# Binder replacements against an Acidobacteriota DUF971 protein

The starting design is a 70-residue minibinder that lays three strands against a DUF971 domain-containing protein from an Acidobacteriota bacterium. All structures and outcomes here are computed predictions, and none comes from an assay.

Target sequence: MTESYDRQAPETLALTGDNHVLQINWDDAHVSRHRLDALRAECPCAHCQGHSPEQSLNLTPAQFAGIQLTDMAVVGRYAYNLVFSDGHNTGIYTLKILYELPNSA

Starting design: LRVEIEYFDDGSVQIFFIRRDPETGTLQFYAKRFPSPDAVTLEAVDRGDPEMRAAMARAIREVRAYAAAQ

Folding the sequences together gives this model.
């Protein structure tokens, strides 16, 4: 059963797993645990998602082994910009994306 | 150390702290949501971190002033 995002908000956000996992505890008691390599592979920006199915980049977490966050910023009221150690900074991760993405840790 | 404050439609507020350790480059951040500006307290911050406590004290003054202006 997949939980759907409605209006949940983070209660806390922190890096865990020796700085390799973003953990979000949500106000409905849901817990998100996302490895940073998985988040990087799932980056929602247009480049990472490809512009057509035939030209998909097919990114995988293994391509980003050991990746770290170098910055994180609030964007609007319902999203975060995650900046990764490979310099990639174009991903805007909405609360909906973060809530609905399956845990990878 | 950077502090970002979000005010939610239900009256709650999130305080987001972010800092980079200048010696190791490690990103440190912490975010906590409080049910109202009045609920924001220093007890949410580690007593052994004076920089973070000072930042929280400033954030408390800011959220209280915002609430008083409503």
């Amino acid at each position: 059963m997949t939980e759907s995002y409605d209006r949940q908000a983070p209660e806390t956000l922190a890096l865990t797993g020796d700085n390799h996992v973003l953990q979000i505890n949500w106000d409905d008691a849901h817990v998100s645990r996302h490895r940073l390599d998985a988040l990087r592979a799932e980056c929602p920006c247009a480049h990472c998602q490809g512009h057509s199915p035939e030209q998909s980049l097919n990114l995988t977490p293994a391509q980003f082994a050991g990746i770290q966050l170098t910055d994180m910023a609030v964007v609007g009221r319902y999203a975060y910009n995650l900046v990764f150690s490979d310099g990639h900074n174009t991903g805007i991760y909405t609360l909906k994306i973060l809530y609905e993405l399956p845990n990878s840790a | 150390l950077r502090v970002e404050i979000e005010y939610f439609d239900d009256g709650s507020v999130q305080i987001f702290f972010i800092r980079r350790d200048p010696e190791t480059g490690t990103l440190q951040f912490y975010a906590k949501r409080f049910p109202s500006p009045d609920a924001v307290t220093l007890e949410a911050v580690d007593r052994g971190d004076p920089e973070m406590r000072a930042a929280m004290a400033r954030a408390i003054r800011e959220v209280r002033a915002y609430a008083a202006a409503q």

The binder's first strand runs along the target from Asp71 to Tyr78, and its second rests on target Met72. The third pairs with the target's backbone at Glu11 and Leu13, setting binder Phe29 in a hydrophobic patch.

Each trial changes the binder and is compared with the template, the best design so far.

## Trial 1: glutamate in place of Leu27

Q: Binder Leu27 packs against target Leu69, Thr70 and Asp71. What does glutamate do here?

A: The modelled interface deteriorates, and the binder has no reliable placement. A negative charge probably suits neither greasy Leu69 nor acidic Asp71. Leucine stays.

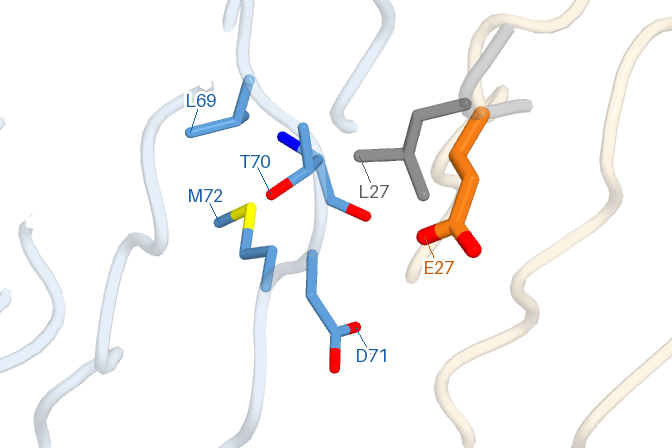
Glutamate in place of Leu27 beside target Leu69, Thr70 and Asp71, with the old side chain gray, the new one orange and target residues blue. The close-ups each come from a single predicted structure, whose polar contacts are dashed; the description keeps to bonds found in a majority of the models.

## Trial 2: asparagine in place of Gln14, glutamine in place of Phe29, valine in place of Ala31

Q: Binder Gln14 hydrogen-bonds to target Tyr80, and Ala31 pairs with target Leu13. Phe29 contacts the target's Leu13, Ala14, Leu15, Leu22, Leu69 and Met72. How do these replacements fare?

A: Together they make the modelled interface deteriorate, leaving the pose uncertain, and are dropped. Polar glutamine among leucines is a plausible cause, though it is not tested alone.

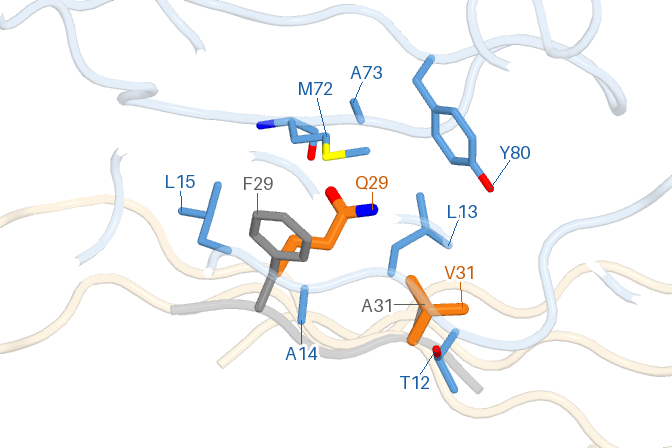
Glutamine in place of Phe29 and valine in place of Ala31, laid onto the earlier pose near target Leu13, Leu15 and Met72.

## Trial 3: lysine in place of Arg33

Q: Binder Arg33 lies along target Ala9, Pro10 and Glu11 and forms a salt bridge with target Asp27. What happens with lysine?

A: The modelled interface is about the same, so arginine remains. Lysine keeps the backbone bond to Glu11 but loses Pro10 and the salt bridge, suggesting that these two are dispensable in this template.

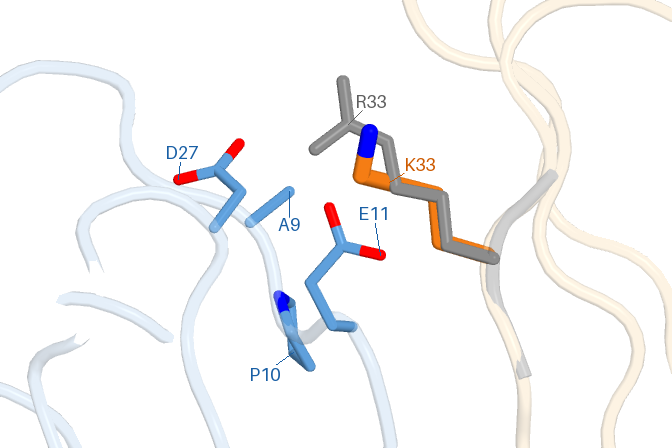
Lysine in place of Arg33, with target Ala9, Pro10, Glu11 and Asp27.

## Trial 4: asparagine in place of Glu4, tyrosine in place of Phe8, tyrosine in place of Phe29

Q: Binder Glu4 bonds to the backbone of target Val74, Phe8 leans on target Tyr78, and Phe29 occupies the hydrophobic patch. What follows from changing all three?

A: The modelled interface deteriorates, and the template stands. No dependable pose emerges. Burying a hydroxyl at position 29 could be costly, but the other replacements may contribute.

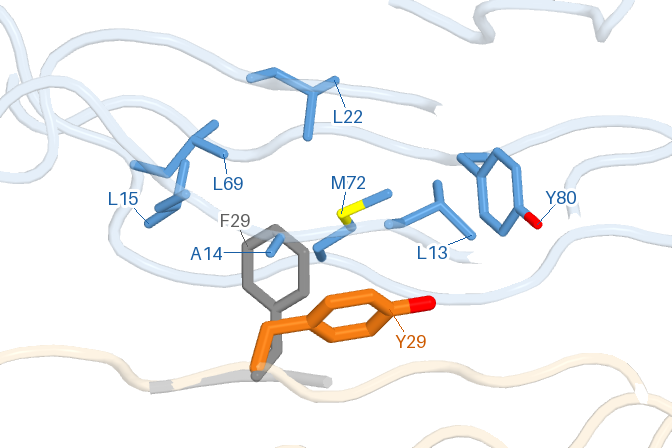
Tyrosine in place of Phe29, laid onto the earlier pose near target Leu13, Leu15, Leu22 and Met72.

## Trial 5: isoleucine in place of Leu27

Q: Binder Leu27 sits against target Leu69, Thr70 and Asp71. How does its isomer compare?

A: The modelled interface improves greatly, making this the template. Isoleucine keeps those contacts, reaches target Met72 and forms a backbone hydrogen bond with Leu69. Binder Arg20 also gains a salt bridge to Asp71. Branching next to the backbone favors strands, so isoleucine may steady the pairing.

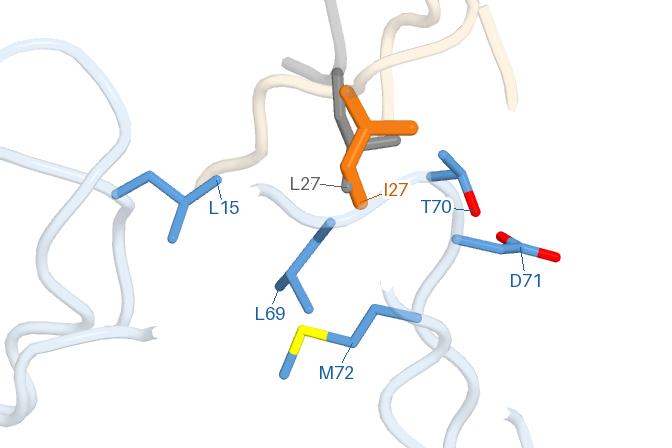
Isoleucine in place of Leu27, with target Leu69, Thr70, Asp71 and Met72.

## Trial 6: asparagine in place of Gln28

Q: Binder Gln28 only grazes target Leu15 and Asn19. Does a shorter amide matter?

A: The modelled interface improves, and asparagine is carried forward. Its own contacts are equally faint and do not explain the gain. Elsewhere, binder Glu4 meets target Ala73 and binder Glu6 bonds to target Tyr80, so the fit may have shifted.

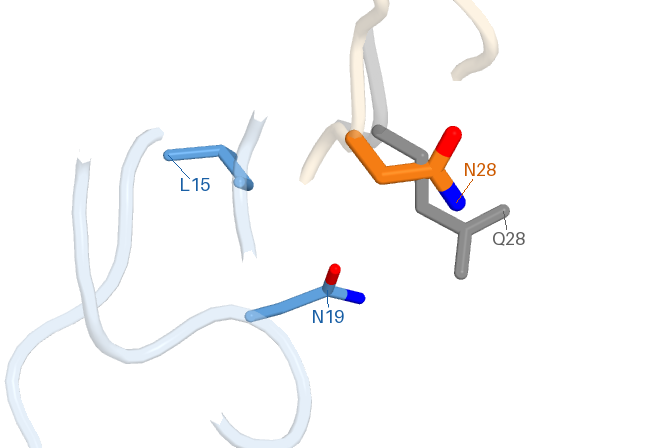
Asparagine in place of Gln28, with target Leu15 and Asn19.

## Trial 7: glutamine in place of Tyr7

Q: Binder Tyr7 hydrogen-bonds through its backbone to target Arg77. What is the effect of changing its side chain?

A: Tyrosine is retained, because the modelled interface deteriorates. Glutamine makes no lasting contact, and the new links to target Ala73 and Tyr80 disappear. The ring may help position the first strand.

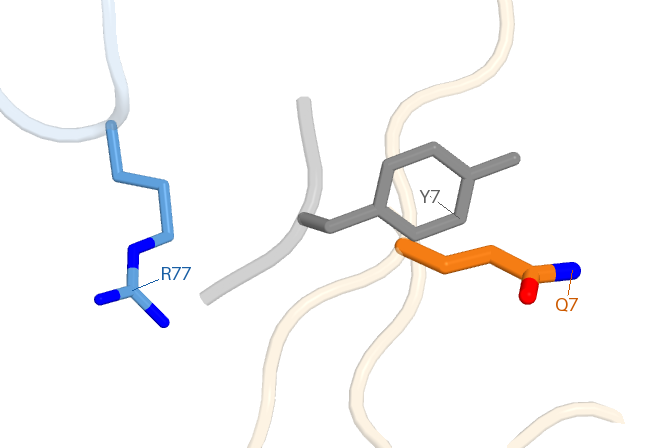
Glutamine in place of Tyr7, with target Arg77.

## Trial 8: tryptophan in place of Phe29

Q: Binder Phe29 now packs against target Leu13, Leu15, Leu22 and Met72, and pairs with the Leu15 backbone. How does a larger ring fare?

A: The modelled interface deteriorates sharply, and tryptophan is discarded. It additionally reaches target Leu69 and Leu82, but binder Glu4 loses target Ala73 and binder Tyr30 loses target Thr12. The ring is probably too bulky for the strands to sit well.

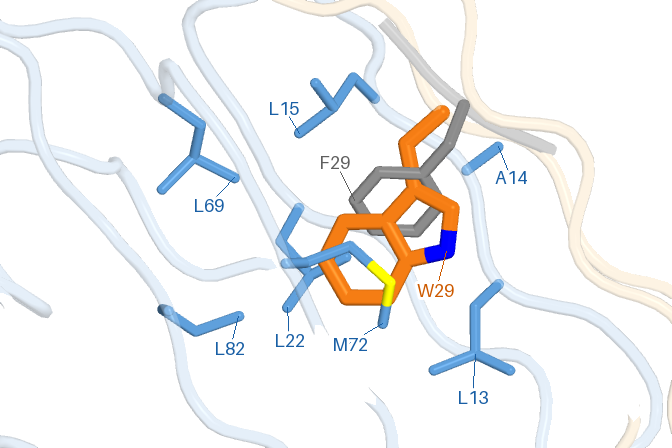
Tryptophan in place of Phe29, with target Leu13, Leu15, Leu22, Leu69, Met72 and Leu82.

## Trial 9: glutamine in place of Glu6, leucine in place of Phe29, glycine in place of Ala31

Q: Binder Glu6 contacts target Val74, Arg77 and Tyr80, Phe29 sits in the patch, and Ala31 rests on target Leu13. What does this combination do?

A: The modelled interface improves, and all three enter the template. Gln6 keeps the Tyr80 hydrogen bond and adds one to the Arg77 backbone. Leu29 holds target Leu13, Leu15 and Met72, while Gly31 keeps only its backbone pairing. Smaller side chains may let the third strand settle, but the credit cannot be divided.

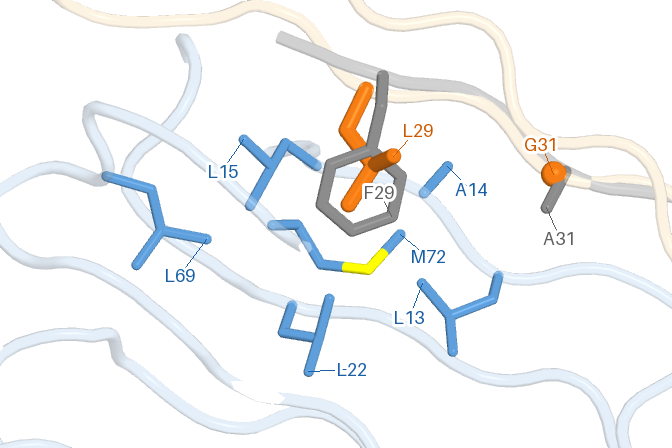
Leucine in place of Phe29 and glycine in place of Ala31, with target Leu13, Leu15 and Met72.

## Trial 10: proline in place of Asp9, methionine in place of Gln14, methionine in place of Tyr30, proline in place of Asp46

Q: Binder Asp9, in a loop, forms a salt bridge with target Arg77 and bonds to target Tyr78. Gln14 and Tyr30 merely brush the target around Leu13, and Asp46 has no steady contact. How does this set compare?

A: With these four the modelled interface improves, so they are kept. Pro9 gives up the polar bonds but still rests on Tyr78, and Met14 packs against target Pro10, Thr12 and Leu13. Met30 and Pro46 make little or no contact. Added nonpolar packing or stiffer loops could be responsible.

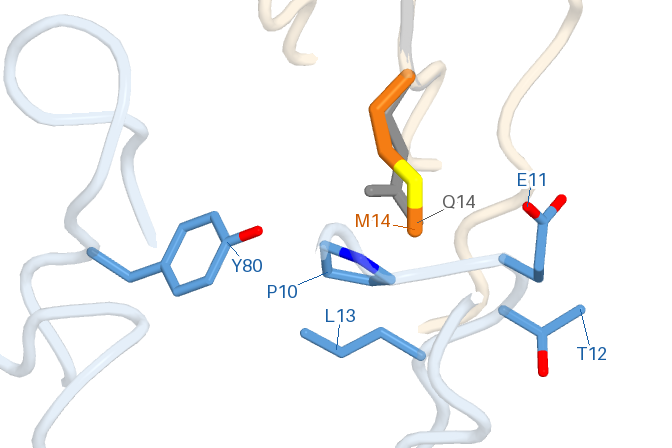
Methionine in place of Gln14, with target Pro10, Thr12 and Leu13.

## Trial 11: glutamine in place of Tyr7, glutamate in place of Pro9, lysine in place of Arg33

Q: Binder Tyr7 bonds to target Arg77 and Pro9 rests on target Tyr78. Arg33 now bonds to the target's Pro10 backbone and forms salt bridges with its Glu11 and Asp27. What results from replacing them?

A: The modelled interface deteriorates severely, and none is kept. Gln7 retains the backbone bond, and Glu9 trades Tyr78 for Arg77. Lys33 keeps the salt bridges but leaves target Ala9 and Pro10. Lost packing may matter, although no single cause is isolated.

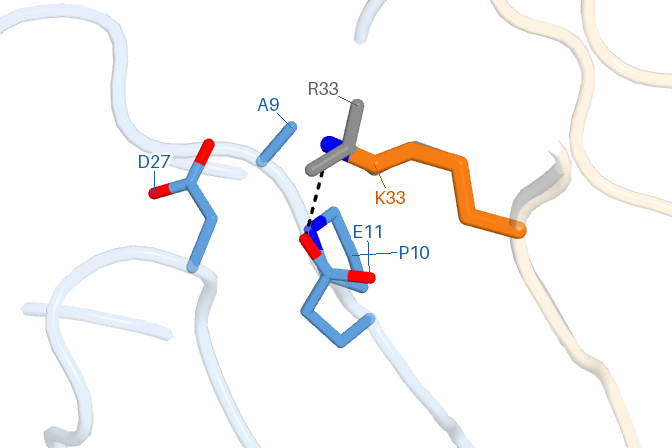
Lysine in place of Arg33, with target Ala9, Pro10, Glu11 and Asp27.

## Trial 12: glutamine in place of Asp38, alanine in place of Val40, proline in place of Leu42, glutamate in place of Ala57

Q: These binder residues, three in a loop and Ala57 in a helix, make no steady target contact. Does changing them register?

A: The modelled interface holds about level, and the template is unchanged. The new residues also stay clear of the target, which probably explains it.

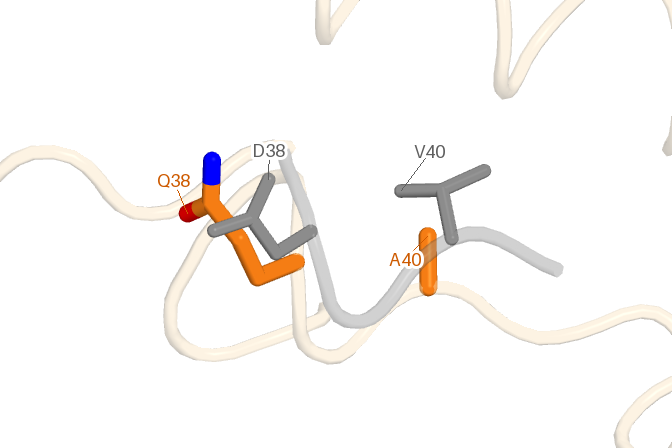
Glutamine in place of Asp38 and alanine in place of Val40, with no target residue near enough to draw.

## Trial 13: tyrosine in place of Arg33

Q: Binder Arg33 spans target Ala9, Pro10, Glu11 and Asp27. What does an aromatic ring do here?

A: The modelled interface deteriorates, so arginine stays. Tyrosine retains only Glu11, without salt bridges, and binder Phe8 moves from target Ala9 and Pro10 to Tyr78. This acidic corner seems to prefer a flexible, positive side chain.

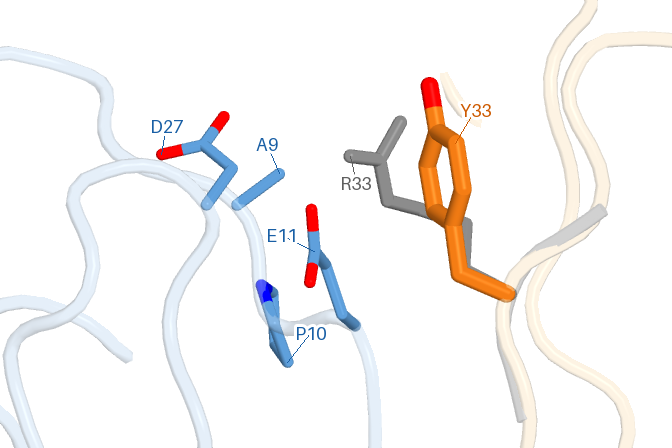
Tyrosine in place of Arg33, with target Ala9, Pro10, Glu11 and Asp27.

## Trial 14: leucine in place of Ile5, asparagine in place of Tyr7, lysine in place of Arg33

Q: Binder Ile5 skims target Val74, Tyr7 bonds to target Arg77, and Arg33 bridges target Glu11 and Asp27. How does this trio fare?

A: The trio is dropped as the modelled interface deteriorates. Leu5 still skims Val74, Asn7 loses the bond, and Lys33 keeps its salt bridge to Asp27 only. Removing Tyr7 is a reasonable suspect, given trial 7.

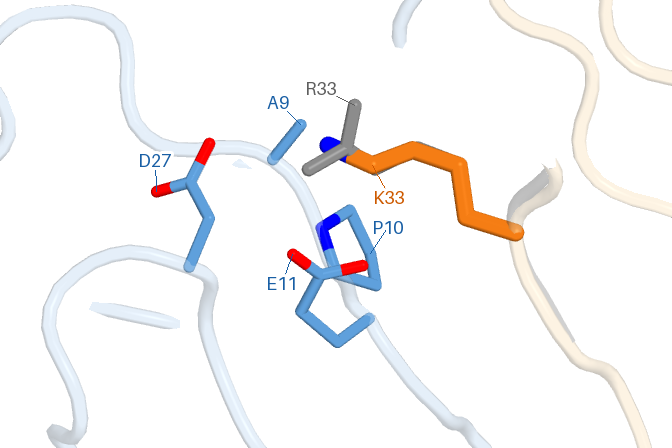
Lysine in place of Arg33, with target Ala9, Pro10, Glu11 and Asp27.

## Trial 15: aspartate in place of Glu4

Q: Binder Glu4 touches target Ala73 and bonds to the target's Val74 backbone. What does a shorter acid change?

A: The modelled interface is essentially unchanged, and glutamate remains. Aspartate packs against Val74 instead of Ala73 and preserves the hydrogen bond, which is perhaps what counts here.

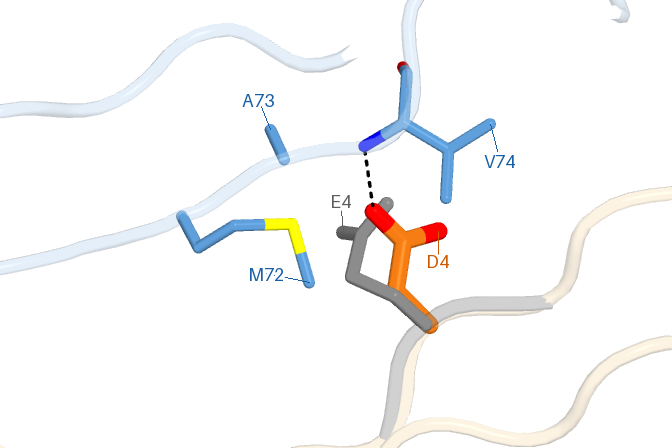
Aspartate in place of Glu4, with target Met72, Ala73 and Val74.

## Trial 16: glycine in place of Arg2, phenylalanine in place of Thr26, serine in place of Asn28, glutamine in place of Tyr66

Q: Binder Arg2 engages the target's Asp71 and Met72 backbone. Thr26 bonds to target Gln68, Asn28 now bonds to target Asn19, and Tyr66 grazes target Arg77. What do these replacements bring?

A: The modelled interface deteriorates, and the template stands. Gly2 and Gln66 make no steady contact, Ser28 only brushes the target, and Phe26 packs against target Gln68 and Ser85 without hydrogen bonding. The lost polar links probably outweigh that packing.

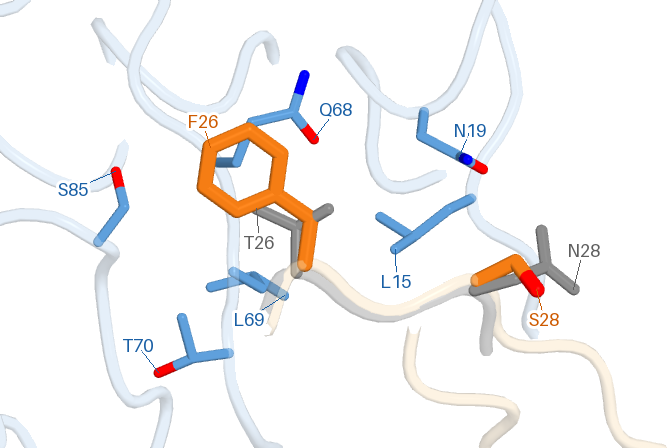
Phenylalanine in place of Thr26 and serine in place of Asn28, with target Asn19, Gln68 and Ser85.

## The final design

The best design comes from trial 10 and carries the replacements of trials 5, 6, 9 and 10. Its modelled interface is greatly improved over the start and is predicted with confidence.

Final design: LRVEIQYFPDGSVMIFFIRRDPETGTINLMGKRFPSPDAVTLEAVPRGDPEMRAAMARAIREVRAYAAAQ

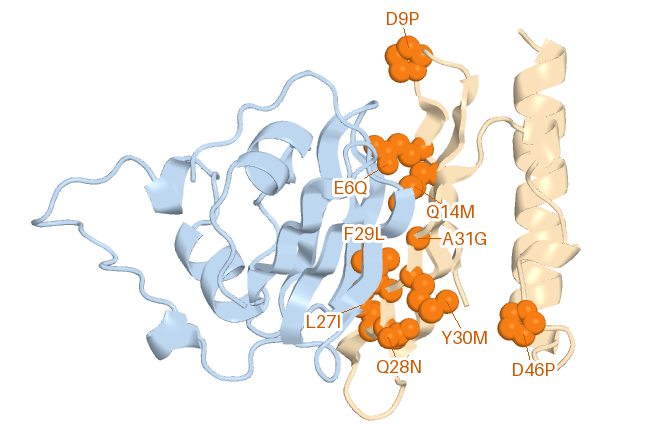
The whole final complex, with the target pale blue, the binder pale orange and side chains that differ from the start as orange spheres.

## What this target wants from a binder

The predictions favor a binder strand that pairs with the target's backbone at Glu11, Leu13, Leu15 and Leu69. On that strand, the clearest single gain is isoleucine at position 27, with a further gain from asparagine at 28. Position 29 suits a moderate hydrophobic side chain facing target Leu13, Leu15 and Met72, and position 33 a positive one near target Glu11 and Asp27.

On the first strand, the predictions favor tyrosine at 7 and accept either acid at 4, while Arg2 supplies a salt bridge to target Asp71. Binder Phe16 and Ile18 cover target Met72. Gln6, Pro9, Met14, Leu29 and Gly31 belong to the best design but are supported only in combination.

The predictions disfavor glutamate at binder position 27, tryptophan at 29, tyrosine at 33 and glutamine at 7. Polar groups at 29 and removal of the polar links at 2, 26 and 28 also look unfavorable, though that evidence comes from grouped replacements.